Minibinder variants against a Chloroflexota MoaD/ThiS family protein

The starting design was an 89-residue minibinder that laid its strands against a MoaD/ThiS family protein from Chloroflexota. Structures and binding effects were all predicted by computation, with no experimental measurements.

Target: MIEITLKFTGEMWARVGIYQTAFEFEGATLGDLLQTIFARYNVRDLVLDANDQFIFRSGVLVNGRSAKYLGGLAAPIHDGAEVILMRPSIGAM

Starting design: GEIVVENVVFSNNRLFIKLGGPNPYEYSDYLFTLNKDGSVTVEVEEPDVPLSDKDKEKIAKYVRKLAKEKPDEYPDEKIRKTLKKLLSQ

A model of the two together, with the target as the first chain:
Amino acid sequence: MIEITLKFTGEMWARVGIYQTAFEFEGATLGDLLQTIFARYNVRDLVLDANDQFIFRSGVLVNGRSAKYLGGLAAPIHDGAEVILMRPSIGAM
Amino acid sequence: GEIVVENVVFSNNRLFIKLGGPNPYEYSDYLFTLNKDGSVTVEVEEPDVPLSDKDKEKIAKYVRKLAKEKPDEYPDEKIRKTLKKLLSQ
Repeated sequence: MIEITLKFTGEMWARVGIYQTAFEFEGATLGDLLQTIFARYNVRDLVLDANDQFIFRSGVLVNGRSAKYLGGLAAPIHDGAEVILMRPSIGAM
Repeated sequence: GEIVVENVVFSNNRLFIKLGGPNPYEYSDYLFTLNKDGSVTVEVEEPDVPLSDKDKEKIAKYVRKLAKEKPDEYPDEKIRKTLKKLLSQ
């Protein structure tokens, strides 16, 4: 059982209703963590597409870094990590 | 086109910034970390939207200010507006 600090910012915060919580999950990877998060919070559509891949410009940070650069869903999550979920950005349109 | 400040978050003495460029497929993820000695380390992923040394220094100064305020939570919109102003100079 791994415990992390889970934060929701921007539209995620508004949808979930909390900014921060201690959060426990079984597993070792961001994918494992996200499955547990989605079981409790209705935010999957802001993180993954229909193919279970990160949507374009998804906003998942692990210890301040975008998960994309840490192996994506395979990114290791260690006890005491900080994980932040933000709405995906749409770029300069 | 202009640089767009997209996502921002300040947490644990770190300021994350996603900057967008004129092309919607171009962006950079910057991480400014305030170290215990007061220095600010700057890291970038996807360096499609470069920041000048002058702009990095402005943001580093802002990071030190944010750290002194020590907010339990900090609204992303306030940070975004401040960064937009800093980068427009």

The binder's Val9 and Phe16 covered a hydrophobic strand surface formed by target Leu61, Ile84 and Met86. Around it, binder Glu6, Arg14, Glu43 and Glu46 formed salt bridges with target Arg57, Glu82, Arg65 and Lys68, respectively. This design was the first reference, the best so far against which each variant was compared.

Variant 1. R14L/E46F was predicted to come out far behind the reference. In the binder's second strand, Arg14 had paired with target Glu82 and rested against Asn63, while loop residue Glu46 had met target Lys68 and Tyr69. Neither hydrophobic replacement could form a salt bridge, which may explain why no reliable binding arrangement emerged.

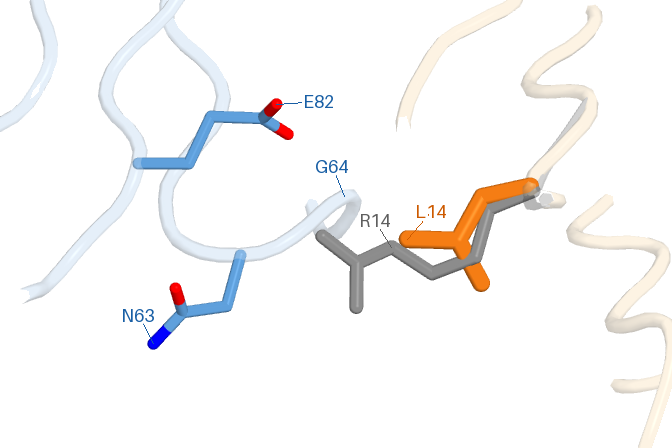
R14L overlaid on the earlier pose near target Asn63, Gly64 and Glu82, with the old side chain gray, the new one orange and target residues blue. In every panel, a dashed line is a polar contact in that particular model; some don't hold up in repeat predictions, and the text doesn't count them.

Variant 2. S11Q/E73T probably bound much more loosely than the reference, and its placement was uncertain. Ser11, in the binder's first strand, had hydrogen-bonded to target Lys7 and Glu82, and loop residue Glu73 had lain against target Trp13 and Tyr19. Glutamine may have been too long for the serine's niche, although the two mutations were not separated.

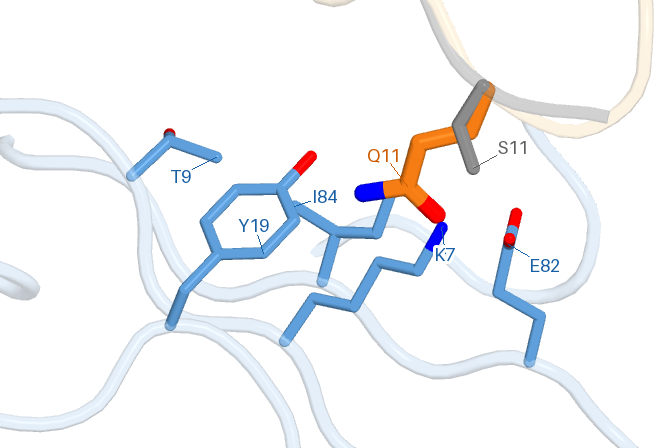
S11Q overlaid on the earlier pose, with target Lys7, Thr9, Tyr19, Glu82 and Ile84.

Variant 3. Carrying E46D/E73K, the binder formed a predicted interaction that roughly matched that of the reference. The shorter Asp46 kept the salt bridge to target Lys68 but left Tyr69, and Lys73 touched target Trp13 but not Tyr19. Hydrogen bonds from binder Asn7, Glu26 and Asp29 also disappeared, at little apparent cost. The reference was retained.

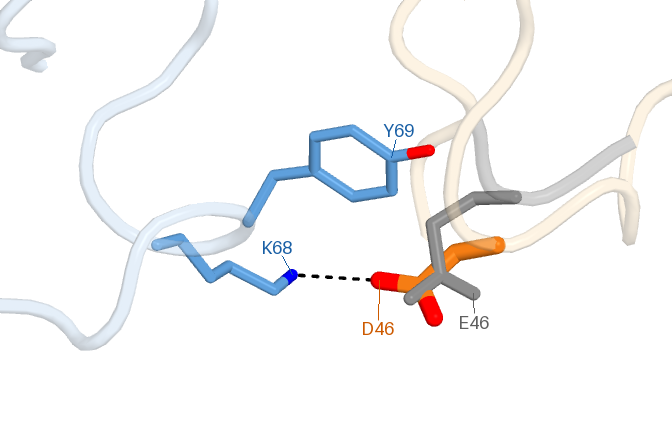
E46D with target Lys68 and Tyr69.

Variant 4. After R14K/D29F, modelled binding deteriorated sharply, leaving no dependable pose. Lysine kept the charge that binder Arg14 had offered target Glu82, but lacked arginine's reach and forked hydrogen-bonding group. In the binder's third strand, phenylalanine could not reproduce the hydrogen bond from Asp29 to target Tyr69. Either could have been responsible.

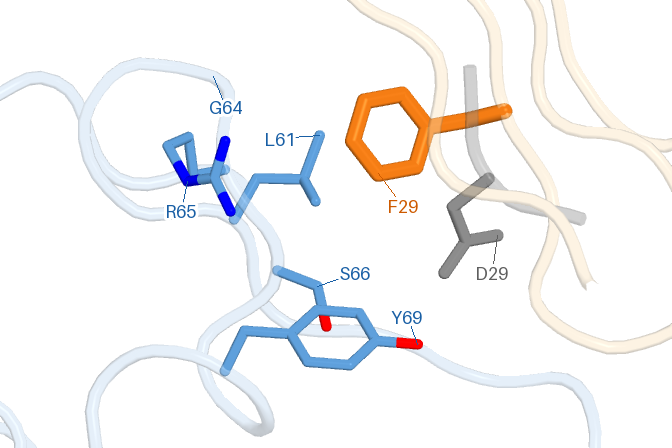
D29F with target Leu61, Gly64, Arg65, Ser66 and Tyr69.

Variant 5. E6K/D72T greatly decreased the binder's computed affinity, and the complex could not be modelled with confidence. Glu6, in the binder's first strand, had paired with target Arg57, hydrogen-bonded to Ser89 and touched Gly91. Binder loop residue Asp72 had only grazed target Tyr19. The larger set of contacts was at position 6, but that did not establish the cause.

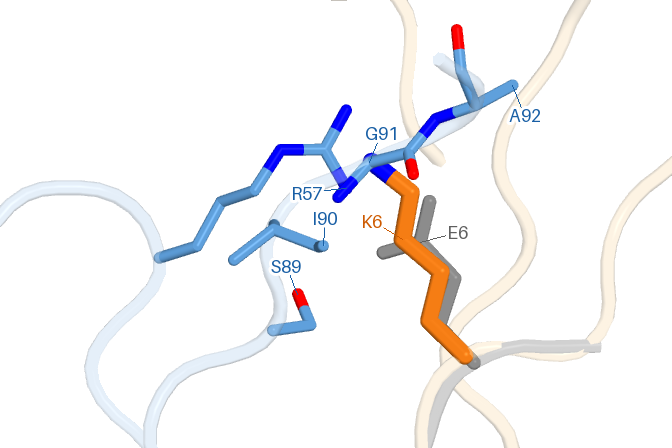
E6K overlaid on the earlier pose, with target Arg57, Ser89, Ile90, Gly91 and Ala92.

Variant 6. D29P/E73L was expected to finish well behind the reference and gave no trustworthy pose. Proline removed the binder carboxylate that had bonded to target Tyr69 and, lacking a backbone NH, may have disturbed the strand. Whether binder Leu73 could take over the contacts with target Trp13 and Tyr19 remained unknown.

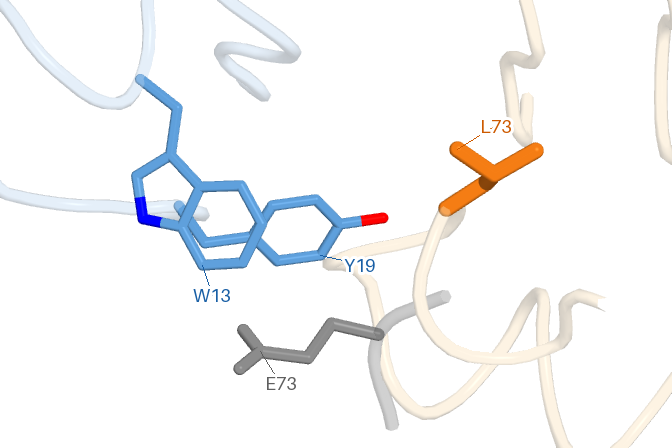
E73L overlaid on the earlier pose, with target Trp13 and Tyr19.

Variant 7. N12W/E46S was probably far looser than the reference. Binder loop residue Asn12 had scarcely reached target Glu82, and tryptophan now lay against it. Ser46, however, lost the salt bridge to target Lys68 and only brushed Tyr69. Binder Val9 also left target Met86, and binder Glu73 left target Trp13 and Tyr19, suggesting a wider shift in fit.

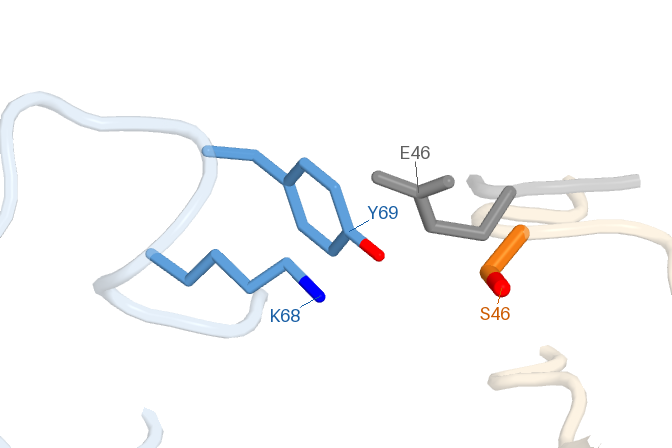
E46S with target Lys68 and Tyr69.

Variant 8. With E6R/E73P, the predicted interaction was stronger than that of the reference. Arg6 gave up the glutamate's contacts with target Arg57, Ser89 and Gly91 and lay against Phe56, which binder Tyr25 vacated. Pro73 kept the contacts with target Trp13 and Tyr19, plausibly because its rigid ring suited aromatic faces. Binder Asn7 moved its hydrogen bond from the backbone of target Arg87 to that of Arg57, displacing the one from binder Pro24, and binder Val9 reached target Leu61. Neither mutation could be credited alone, but charge reversal at position 6 was evidently not enough to explain variant 5. This design became the reference.

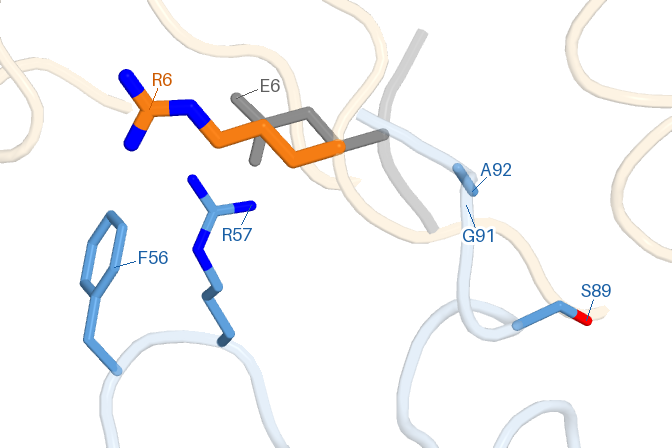
E6R with target Phe56, Arg57, Ser89, Gly91 and Ala92.

Variant 9. Predicted binding after P73E/D76F fell steeply. The restored Glu73 made no lasting contact, though neighbouring Tyr74 now met target Thr9 and Tyr19. In the binder's second helix, Asp76 had only skimmed the target, whereas Phe76 pressed against target Pro88. Binder Arg6 lost target Phe56, and binder Asn7 lost target Arg57 and Met86, so the first strand may have been displaced.

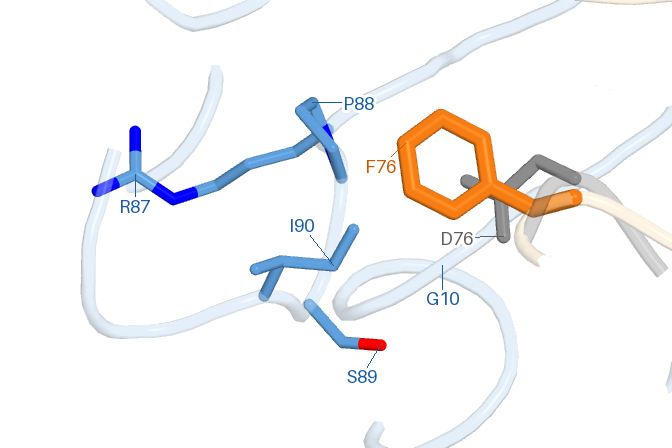
D76F with target Gly10, Arg87, Pro88, Ser89 and Ile90.

Variant 10. Y27R/E43D markedly lowered the expected affinity, and no convincing complex was obtained. In the binder's third and fourth strands, Tyr27 had hydrogen-bonded to target Lys68 and Glu43 had paired with target Arg65. Arginine might have been repelled by the lysine, and aspartate might have been too short to keep the salt bridge.

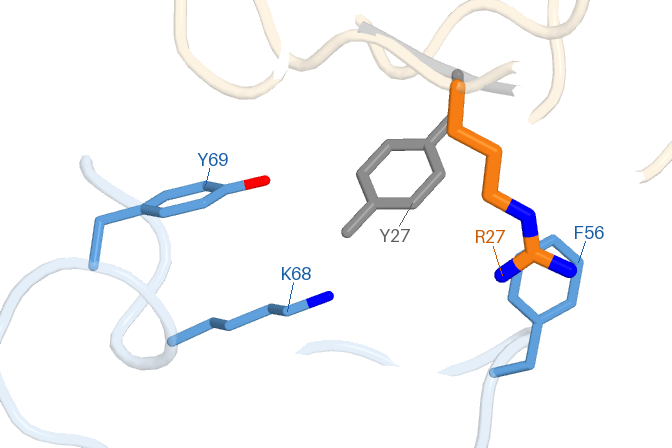
Y27R overlaid on the earlier pose, with target Phe56, Lys68 and Tyr69.

Variant 11. N7E/P73K was predicted to trail the reference by a wide margin. In the binder's first strand, Glu7 touched target Met86 and Pro88 but hydrogen-bonded to Thr9 instead of the Arg57 backbone. Unlike asparagine, a carboxylate cannot donate a hydrogen bond, which may have mattered. Binder Lys73 held neither target Trp13 nor Tyr19, and binder Arg6 and Val9 lost target Phe56 and Met86, respectively.

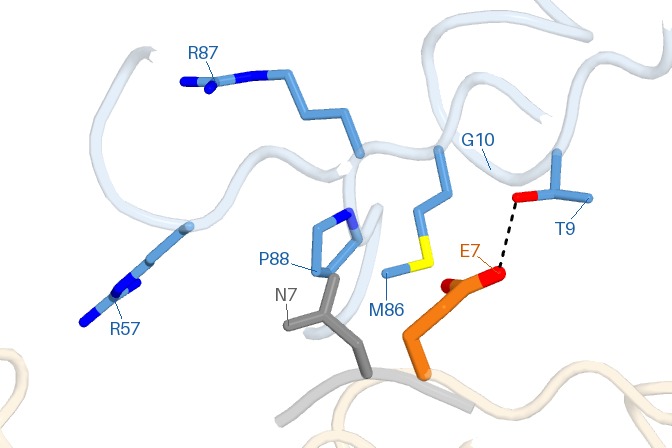
N7E with target Thr9, Gly10, Arg57, Met86, Arg87 and Pro88.

Variant 12. R14G/E43I probably bound far more weakly than the reference, with no well-defined pose. It removed the binder's charged partners for target Glu82 and Arg65, and glycine may also have loosened the second strand. Every replacement of binder Arg14 had left the placement uncertain, though always alongside another mutation.

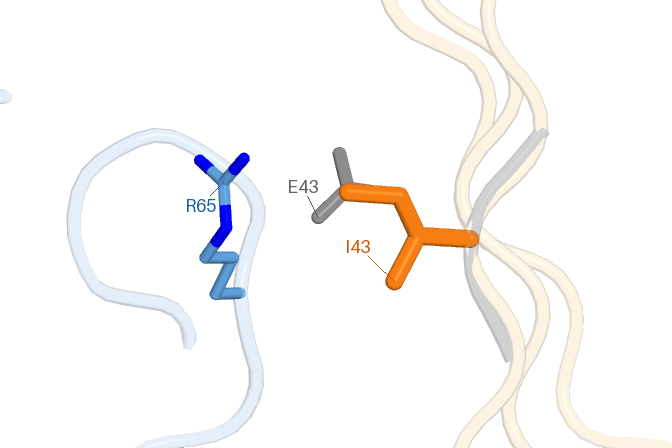
E43I overlaid on the earlier pose, with target Arg65.

Variant 13. Carrying N7W/F16Y, the binder formed a weaker modelled interaction than the reference. Trp7 spread across target Arg57, Ser58, Gly59, Met86 and Pro88 but lost the backbone hydrogen bond. Tyr16, in the second strand, kept the phenylalanine's contacts with target Leu61 and Met86 while bringing a hydroxyl to that nonpolar surface. Binder Arg6 and Val9 again lost target Phe56 and Met86. Broader coverage apparently did not compensate.

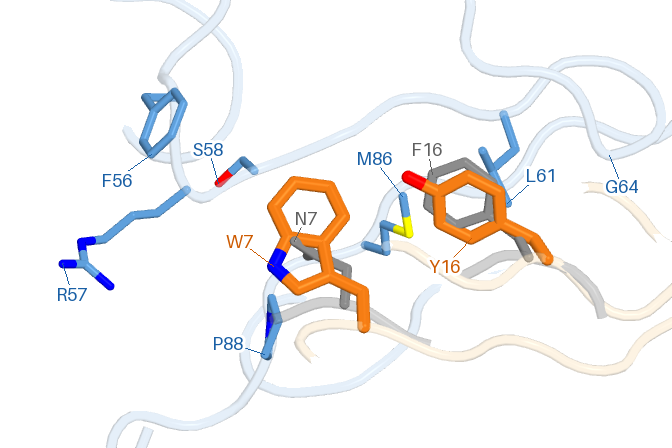
N7W/F16Y with target Phe56, Arg57, Ser58, Leu61, Gly64, Met86 and Pro88.

Variant 14. After P50S/K70G, computed binding improved. Neither binder loop position made a stable target contact before or after, so direct contacts did not explain the gain. Binder Asp76, however, acquired hydrogen bonds to the side chain and backbone of target Ser89, perhaps because more flexible loops let its helix settle differently. This design became the reference.

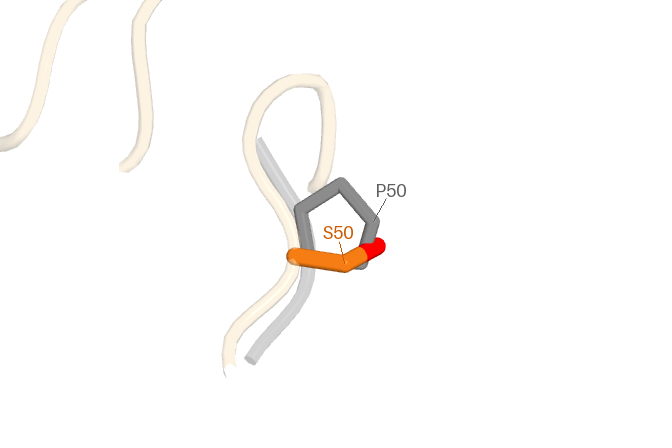
P50S, with no target residue close enough to be drawn.

Variant 15. D76Y/K78E decreased the predicted affinity. Binder Tyr76 traded the hydrogen bonds to target Ser89 for contact with Pro88, while position 78, in the same helix, stayed off the interface. Binder Asp72 gained a hydrogen bond to target Tyr19, but binder Arg6 and Asn7 lost the same contacts as in variant 9.

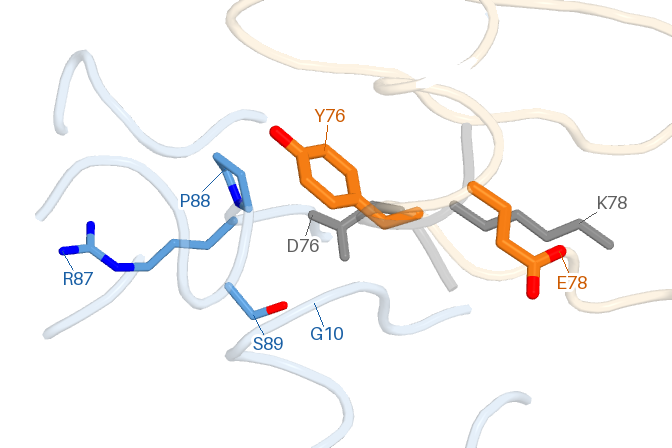
D76Y/K78E with target Gly10, Arg87, Pro88 and Ser89.

Variant 16. P47D/D76Y was expected to come out behind the reference. Binder loop position 47 had no persistent target contact in either form. Tyr76 lay against target Pro88 and Ala92 without bonding to Ser89, and the losses at binder Arg6 and Asn7 recurred. That pattern accompanied every aromatic residue tried at position 76, suggesting that a bulky ring there unsettled the first strand's contacts.

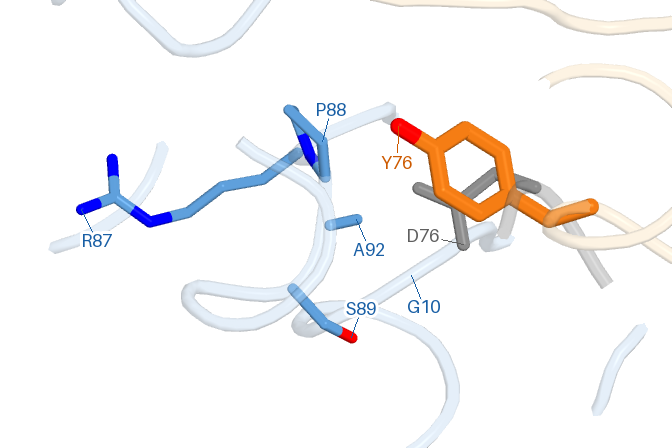
D76Y with target Gly10, Arg87, Pro88, Ser89 and Ala92.

The best design was variant 14, carrying E6R/P50S/K70G/E73P relative to the start. It was predicted to bind much better than the starting design, through a confidently modelled interface.

Final design: GEIVVRNVVFSNNRLFIKLGGPNPYEYSDYLFTLNKDGSVTVEVEEPDVSLSDKDKEKIAKYVRKLAKEGPDPYPDEKIRKTLKKLLSQ

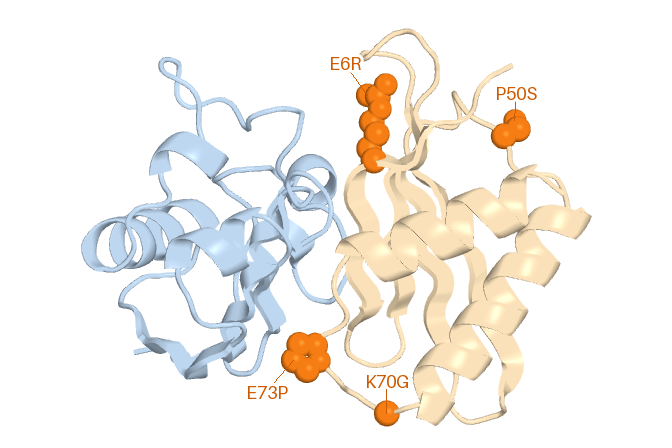
The final complex, with the target pale blue, the binder pale orange and side chains that differ from the start as orange spheres.

Overall, the predictions favored a hydrophobic centre ringed by well-fitted polar groups, with the caveat that mutations were always made in pairs. Binder Val9 and Phe16 covered target Leu61, Ile84 and Met86. Binder Ser11, Asn12 and Arg14 surrounded target Glu82, and the acidic binder residues at 29, 43, 45 and 46 faced target Arg65 and Tyr69, beside the hydrogen bond from binder Tyr27 to target Lys68. At the edges, the favored binder residues were Arg6 against target Phe56, Pro73 against target Trp13 and Tyr19, and the small polar Asn7 and Asp76 at the target's Arg57 backbone and Ser89. The changes to avoid, on these predictions, were replacing binder Arg14, removing the binder's carboxylates at 29 or 46, altering its Glu43, and placing aromatic bulk at its positions 7 or 76.